# Reshaping a minibinder for a wasp odorant-binding protein

The target is an odorant-binding protein from Braconidae, a family of parasitoid wasps.

Target sequence: MAKFLLSFVNILLLVAYVQSGPVPEEFLDVQPTIRATCVKESGIPSEDLVNKAAKGEFTDDPQLKCYLKCIFDQFRLVSKRGINFDAMLALSPPSMKESATKMIKECRETKGKEGDLCDLSYEVTKCLYNSNPETYFIL

Starting 80-residue minibinder: SMQVVQRQLKDVFDQASPDDYPELVRIFDDAVRRAPFLRGYWRKAFRQMRADPEFRDYRGLIDSFLRVLDRVKADRAAAQ

The predicted pose of the binder on its target:
């Protein structure tokens, strides 16, 4: 096998190994659009904070918090009443139903600062990660 | 980082010849089918590379990789 073919295979394997939080197939096509929309809407200066959050590193940054709220907004999962956990479960892919049920049961009482939906979204996202780091993903 | 991956891919493309491209495409197809959750990552990486003047000579190959991503998407949708 030519050396460059082995290098190509190794690059592909390394990417598969180091990428965190696989995005479910049902969301792969919409992910770039939603991410671009929510980067713009939140004003977050770069995707670095989002990529860190995807790996479980939650920087205490107001723009990251509002980015996360924007994600829930795209699926109509957040309103002045808070986060609709029943809708979140209903939208979860079939492959994730069991783990989503557990994560939501553990996280549905999560509170944020009064009137601060960005903070609420941030705290819920952290709870979901802590409940099941292996299944957790972020758009 | 994606930029490091893109540079490593350029080194691979620089060593390959057009006669090697079908095998690169086949290897990529297999890898994507084994890890379909990476389709968004690869689409973003290859779109950036396609726009980069350093990859001008490789746009045909890059388009073939993007077509693999579309084909895998279609095949998985049909199986649902």
């Amino acid at each position: 096998m030519a050396k460059f073919l082995l290098s190509f295979v190794n690059i592909l394997l390394l990417v598969a190994y180091v990428q965190s939080g696989p995005v479910p197939e049902e969301f792969l096509d919409v992910q770039p659009t939603i991410r671009a929309t929510c980067v713009k809407e939140s004003g977050i200066p770069s995707e670095d904070l989002v990529n860190k959050a995807a790996k479980g590193e939650f920087t205490d940054d107001p723009q990251l918090k509002c980015y996360l709220k924007c994600i829930f907004d795209q699926f109509r999962l957040v309103s002045k009443r808070g986060i609709n956990f029943d809708a979140m479960l209903a939208l979860s892919p079939p492959s994730m139903k069991e783990s989503a049920t557990k994560m939501i049961k553990e996280c549905r009482e999560t509170k944020g600062k009064e009137g601060d939906l960005c903070d609420l979204s941030y705290e819920v996202t952290k709870c979901l990660y802590n409940s099941n780091p292996e299944t957790y993903f972020i758009l | 980082s994606m930029q490091v991956v893109q540079r490593q891919l350029k080194d691979v493309f620089d060593q390959a010849s057009p006669d090697d491209y079908p095998e690169l495409v086949r290897i990529f197809d297999d890898a994507v089918r084994r890890a379909p959750f990476l389709r968004g990552y690869w689409r973003k990486a290859f779109r950036q590379m396609r726009a980069d003047p350093e990859f001008r000579d490789y746009r045909g190959l890059i388009d073939s990789f993007l077509r693999v991503l579309d084909r895998v998407k279609a095949d998985r949708a049909a199986a649902q």

The starting site is the target's hydrophobic N-terminal helix. Binder Leu9, Val12, Leu24, Ile27, Phe28 and Phe65 surround target Phe8, while binder Leu38, Tyr41 and Trp42 gather around target Val15.

All structures here are computed, so every effect on binding is a prediction, not a measurement. Each step makes one or more swaps in the baseline, the best design so far.

## Step 1: D19E, R39I, R76M

Consider D19E, R39I and R76M together. Do they raise, lower or preserve binding?

Prediction: They raise it greatly, and all three enter the baseline.

None of the old residues holds a steady contact. Now binder Ile39 meets target Glu134, and binder Met76 lies against target Tyr129 and Pro133, whose rings suit a nonpolar partner. Binder Pro36 also reaches target Pro133, and binder Lys73 forms a salt bridge with target Glu134. Binder Glu19 stays unengaged. This step alone cannot divide the credit.

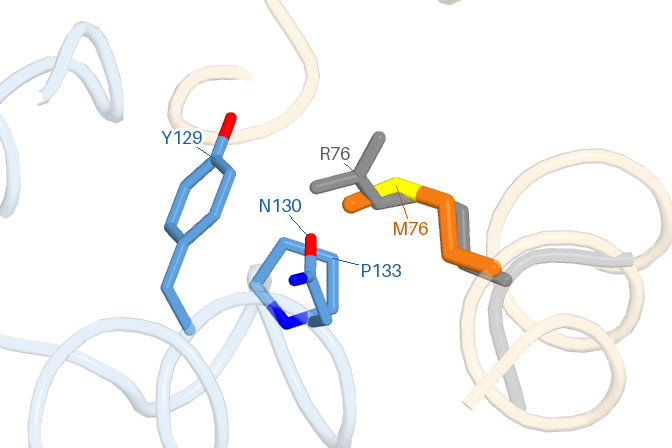
R76M, with the old binder laid onto the new pose, shows the old side chain in gray, the new in orange, and target Tyr129, Asn130 and Pro133 in blue. These views use one predicted model apiece and draw its polar contacts as dashes; the description keeps to bonds found in a majority of the models.

## Step 2: A77H

Would A77H count as an affinity-maturing swap?

Prediction: No, affinity stays about flat, and the baseline stands.

Binder Ala77 only grazes target Asn130 and Ser131, whereas histidine hydrogen-bonds to target Glu106. That bond may merely repay the cost of displacing water.

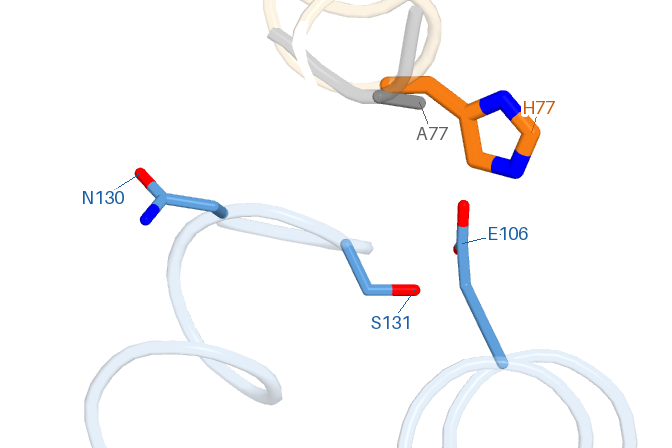
A77H beside target Glu106, Asn130 and Ser131.

## Step 3: L9I, I27G, F37L

Is the combined effect of L9I, I27G and F37L on affinity enhancing, neutral or detrimental?

Prediction: Strongly detrimental, so none is kept.

In the baseline, binder Leu9 touches target Phe8 and Ile11, binder Ile27 meets target Phe8 and Val9, and binder Phe37 rests on target Ser20 and Lys55. The variant cannot be placed reliably. Lost hydrophobic surface and a helix loosened by glycine are plausible causes.

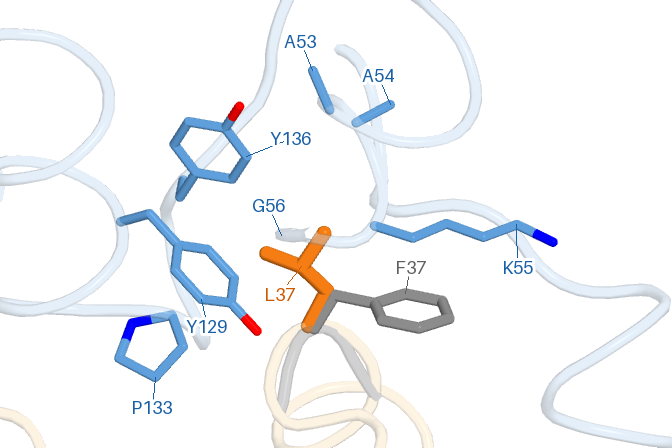
F37L, laid onto the earlier pose, near target Lys55, Tyr129 and Pro133.

## Step 4: Q15M

Would you say Q15M pushes affinity up or down?

Prediction: Neither direction, it seems. Gln15 stays.

Both side chains lean on target Phe4, suggesting that glutamine's methylene groups already supply enough nonpolar contact.

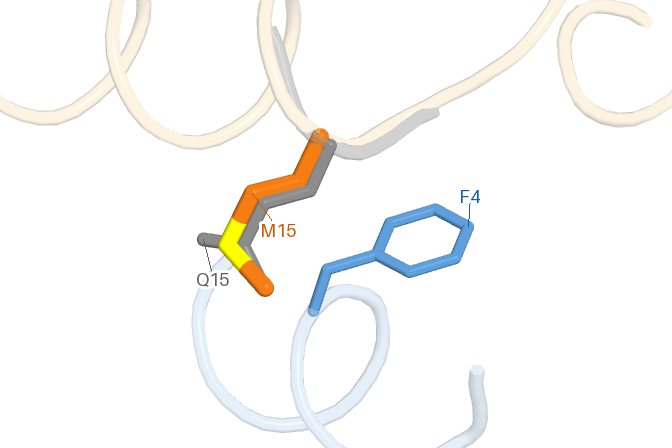
Q15M beside target Phe4.

## Step 5: M76R

Is M76R an upgrade over the baseline for binding?

Prediction: No, it's a downgrade. Met76 stays.

Methionine sits against target Tyr129 and Pro133, but arginine only brushes them and neighboring Asn130. Binder Pro36 also loses target Tyr129. This reversal isolates a contribution from Met76, probably because an uncharged chain better suits those rings.

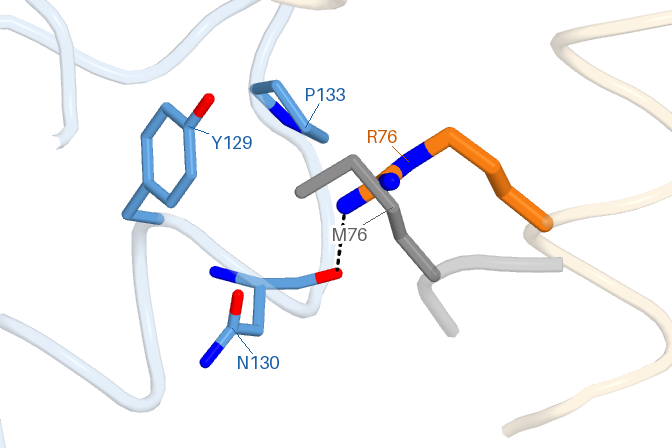
M76R beside target Tyr129, Asn130 and Pro133.

## Step 6: A31Y, A77L, Q80H

Should we prioritize a binder carrying A31Y, A77L and Q80H?

Prediction: No, binding falls, so we set it aside.

Binder Tyr31 adds a hydrogen bond to the backbone of target Leu12, and binder Leu77 settles against target Ser131. However, binder His80 lacks glutamine's hydrogen bond to the backbone of target Cys127, and binder Leu38 loses target Val15. The losses may outweigh the gains, though no single swap can be blamed.

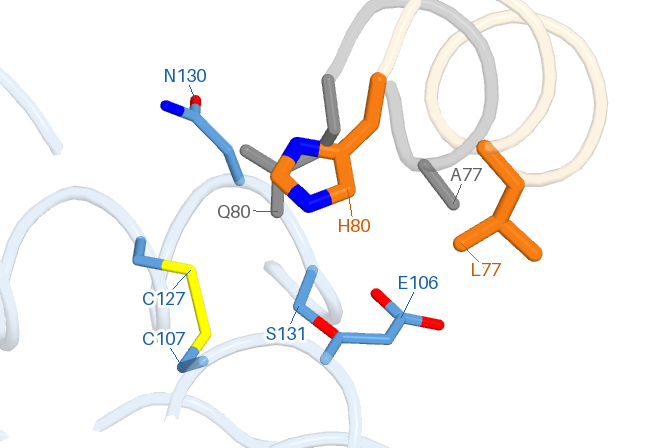
Q80H and A77L near target Glu106, Cys127, Asn130 and Ser131.

## Step 7: F28W, F37S, M76A

Consider F28W, F37S and M76A. Do they raise, lower or preserve binding?

Prediction: They lower it sharply and are discarded.

Binder Trp28 keeps the contacts with target Phe8 and Leu12, but the pose shifts. Binder residue 37 trades target Ser20 and Lys55 for Pro22, while binder residues 36, 39 and 76 release the target's Tyr129, Pro133 and Glu134 patch. Shrinking two large side chains plausibly undermines that region, despite a new salt bridge from binder Arg43 to target Glu25.

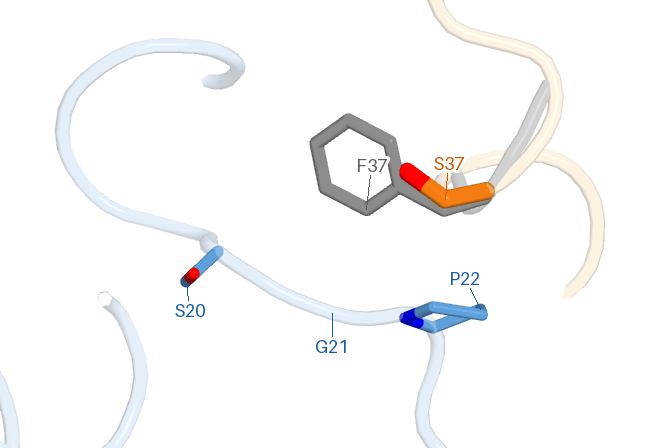
F37S, with the old binder laid onto the new pose, near target Ser20, Gly21 and Pro22.

## Step 8: Y41N

Would Y41N mature the binder's affinity?

Prediction: No, it erodes affinity severely. Tyr41 stays.

Tyrosine spans target Val15 and Gln19; with asparagine, no dependable binding arrangement emerges. A short, polar amide probably cannot replace the ring's broad surface.

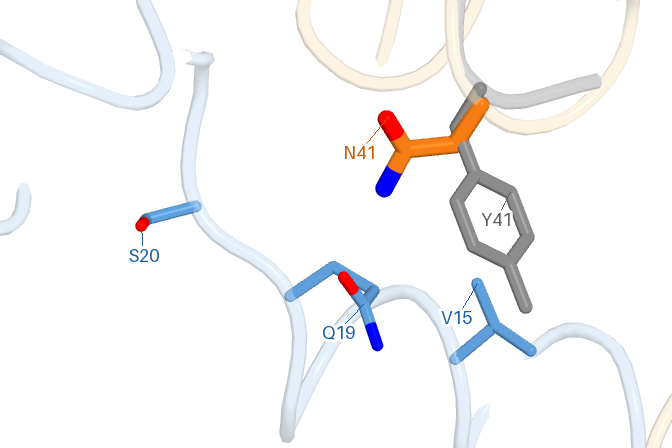
Y41N, laid onto the earlier pose, near target Val15, Gln19 and Ser20.

## Step 9: F37G

How would you classify F37G for affinity: enhancing, neutral or detrimental?

Prediction: Strongly detrimental. Phe37 stays.

Glycine removes the ring that lies against target Ser20 and Lys55, and the binder's placement becomes uncertain. Both the missing surface and a more flexible helix could contribute.

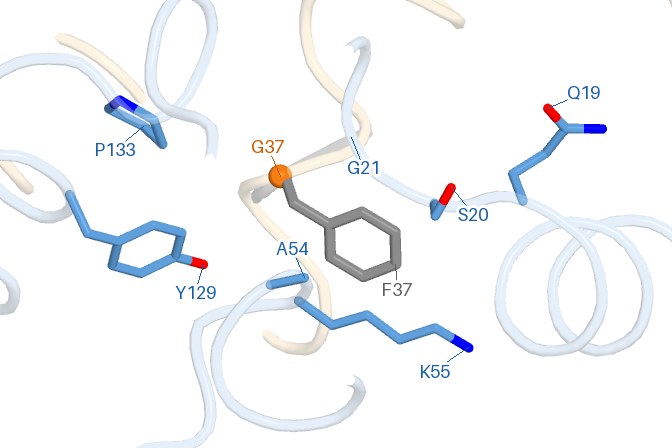
F37G, laid onto the earlier pose, near target Ser20, Lys55 and Tyr129.

## Step 10: A31H

In your view, does A31H push affinity up or down?

Prediction: Up, and His31 joins the baseline.

Like alanine, histidine touches target Leu12, perhaps fitting it more fully. Elsewhere, binder Gln80 gains a hydrogen bond to target Ser131. The benefit may be indirect, as the local contacts do not explain it.

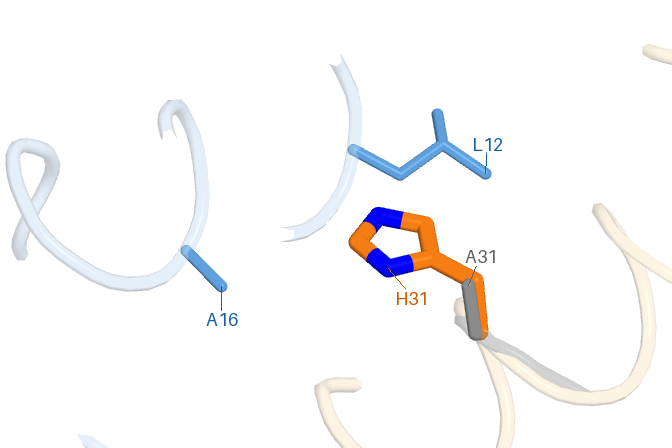
A31H beside target Leu12 and Ala16.

## Step 11: H31I

Is H31I an upgrade over this baseline for binding?

Prediction: No, it's a large downgrade. His31 stays.

Isoleucine keeps target Leu12 and adds target Val9, but binder Gln80 loses its hydrogen bond to target Ser131. Branching close to the backbone may disturb how the helix sits, despite the added hydrophobic contact.

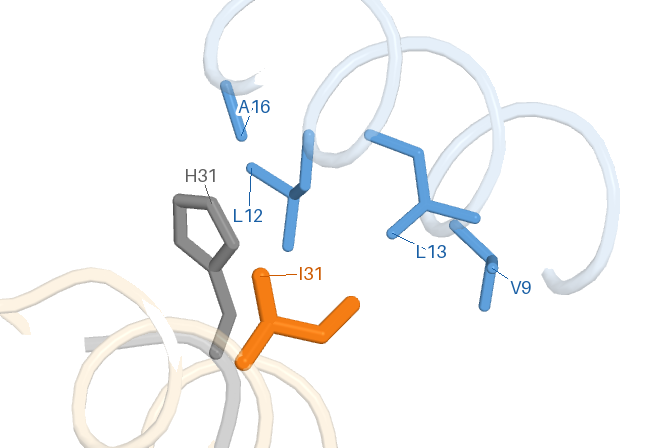
H31I among target Val9, Leu12, Leu13 and Ala16.

## Step 12: K73H

Should we prioritize K73H when choosing binders to make?

Prediction: No, binding falls steeply. Lys73 stays.

Histidine hydrogen-bonds to the backbone of target Ser131 and touches target Asn132, but gives up lysine's salt bridge to target Glu134. Binder Gln80 also loses its bond to target Ser131. Shorter and mostly uncharged, histidine is probably a poor substitute opposite a glutamate.

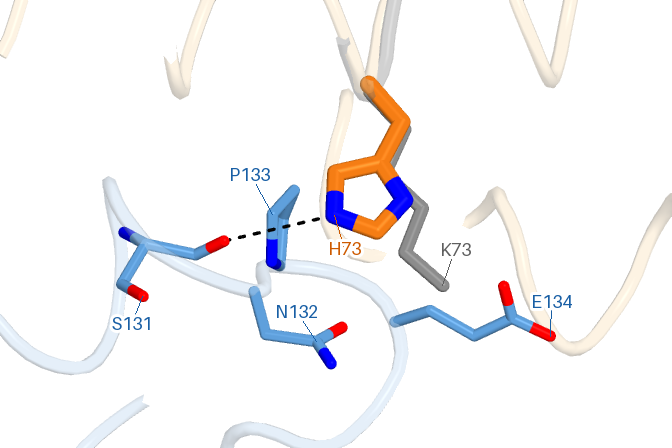
K73H beside target Ser131, Asn132, Pro133 and Glu134.

## Step 13: L24Y

Consider L24Y. Does it raise, lower or preserve binding?

Prediction: It lowers it. Leu24 stays.

Tyrosine still meets target Leu5 and Phe8, yet binder Ala16 and Asp20 lose target Phe4, and binder Gln80 loses its bond to target Ser131. The bulkier ring may wedge the partners apart.

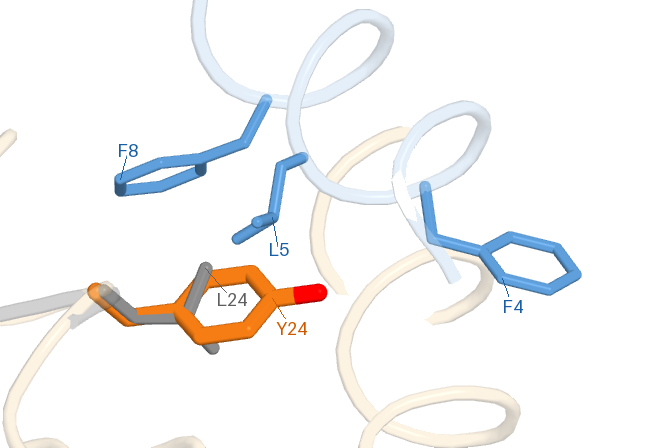
L24Y beside target Phe4, Leu5 and Phe8.

## Step 14: L9I, I39A, Y41Q

Would L9I, I39A and Y41Q together mature affinity?

Prediction: No, they erode it badly, and none is kept.

The baseline residues touch target Phe8 and Ile11, Glu134, and Val15 and Gln19, respectively. The variant has no trustworthy pose to compare. Losing binder Tyr41 echoes step 8, but the other swaps may contribute.

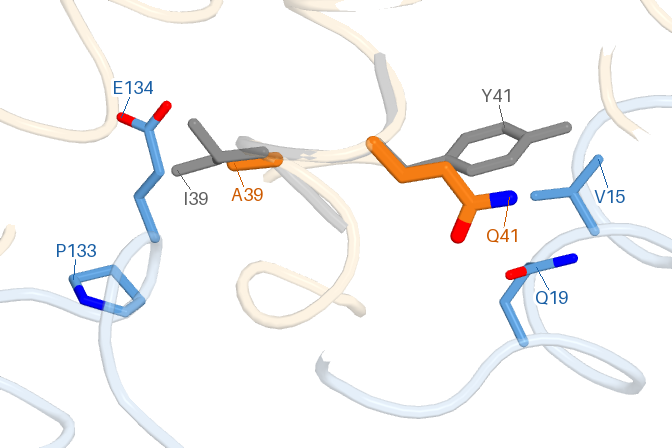
Y41Q and I39A, laid onto the earlier pose, near target Val15, Gln19, Pro133 and Glu134.

## Step 15: D20E, F37R, W42F

Are D20E, F37R and W42F jointly enhancing, neutral or detrimental for affinity?

Prediction: Strongly detrimental, so the baseline stands.

Binder Glu20 and Phe42 keep their predecessors' partners. Binder Arg37 retains target Lys55 and hydrogen-bonds to the target backbone at Ala16 and Gln19, but leaves Ser20. Binder Gln80's bond to target Ser131 also disappears. A positive charge beside lysine, or the smaller ring at 42, could be responsible.

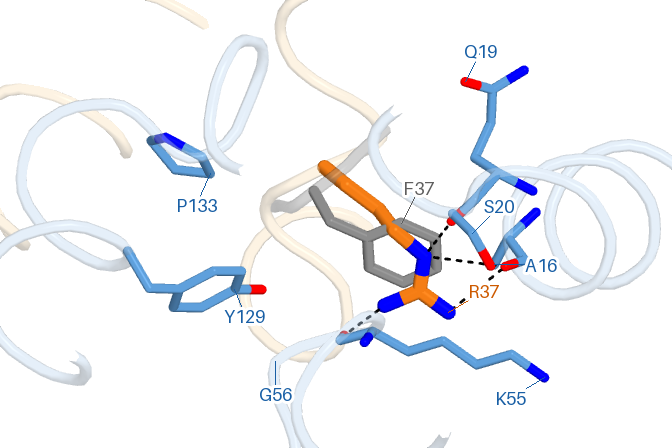
F37R near target Ala16, Gln19, Ser20 and Lys55.

## Step 16: P36I

Which way do you think P36I pushes affinity?

Prediction: Far down. Pro36 stays.

Proline nestles against target Tyr129 and Pro133, whereas isoleucine only skims that tyrosine. Binder Gln80 also loses its hydrogen bonds to target Cys127 and Ser131. Proline's compact, rigid ring may set the geometry for this whole patch.

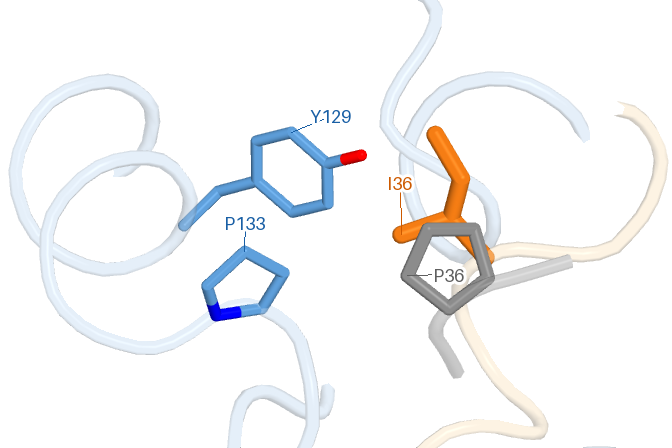
P36I beside target Tyr129 and Pro133.

## What this target wants from a binder

The best design comes from step 10. It carries D19E, A31H, R39I and R76M and is predicted to bind far better than the start, with a confidently modelled interface.

Final sequence: SMQVVQRQLKDVFDQASPEDYPELVRIFDDHVRRAPFLIGYWRKAFRQMRADPEFRDYRGLIDSFLRVLDRVKADMAAAQ

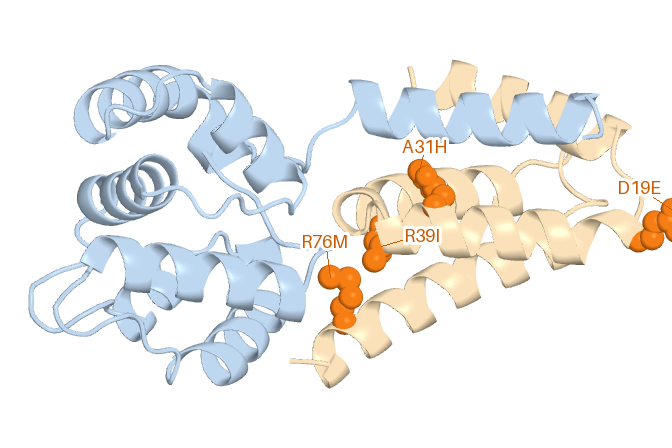
The final complex, with the target pale blue, the binder pale orange and side chains that differ from the start as orange spheres.

The predictions favor a binder that grips the target's N-terminal helix and also its patch from Cys127 to Glu134. Along the helix, they favor a hydrophobic face that includes binder Leu9, Leu24, Ile27, Phe28 and Trp42, with the aromatic rings of Phe37 and Tyr41 near its end. At binder position 31, histidine is preferred over alanine or isoleucine.

On the second patch, they favor rigid Pro36 and nonpolar Met76 from the binder against target Tyr129 and Pro133, and binder Lys73's positive charge opposite target Glu134. Binder Ile39 and Arg43 also engage that glutamate, and binder Gln80 hydrogen-bonds to target Cys127 and Ser131, although none of these three binder positions is tested alone.

The predictions argue against stripping the binder's rings at 36, 37 or 41, enlarging Leu24 to tyrosine, removing the charge at 73 or adding one at 76. They also caution against buying a new hydrogen bond or hydrophobic contact at the cost of contacts already in place.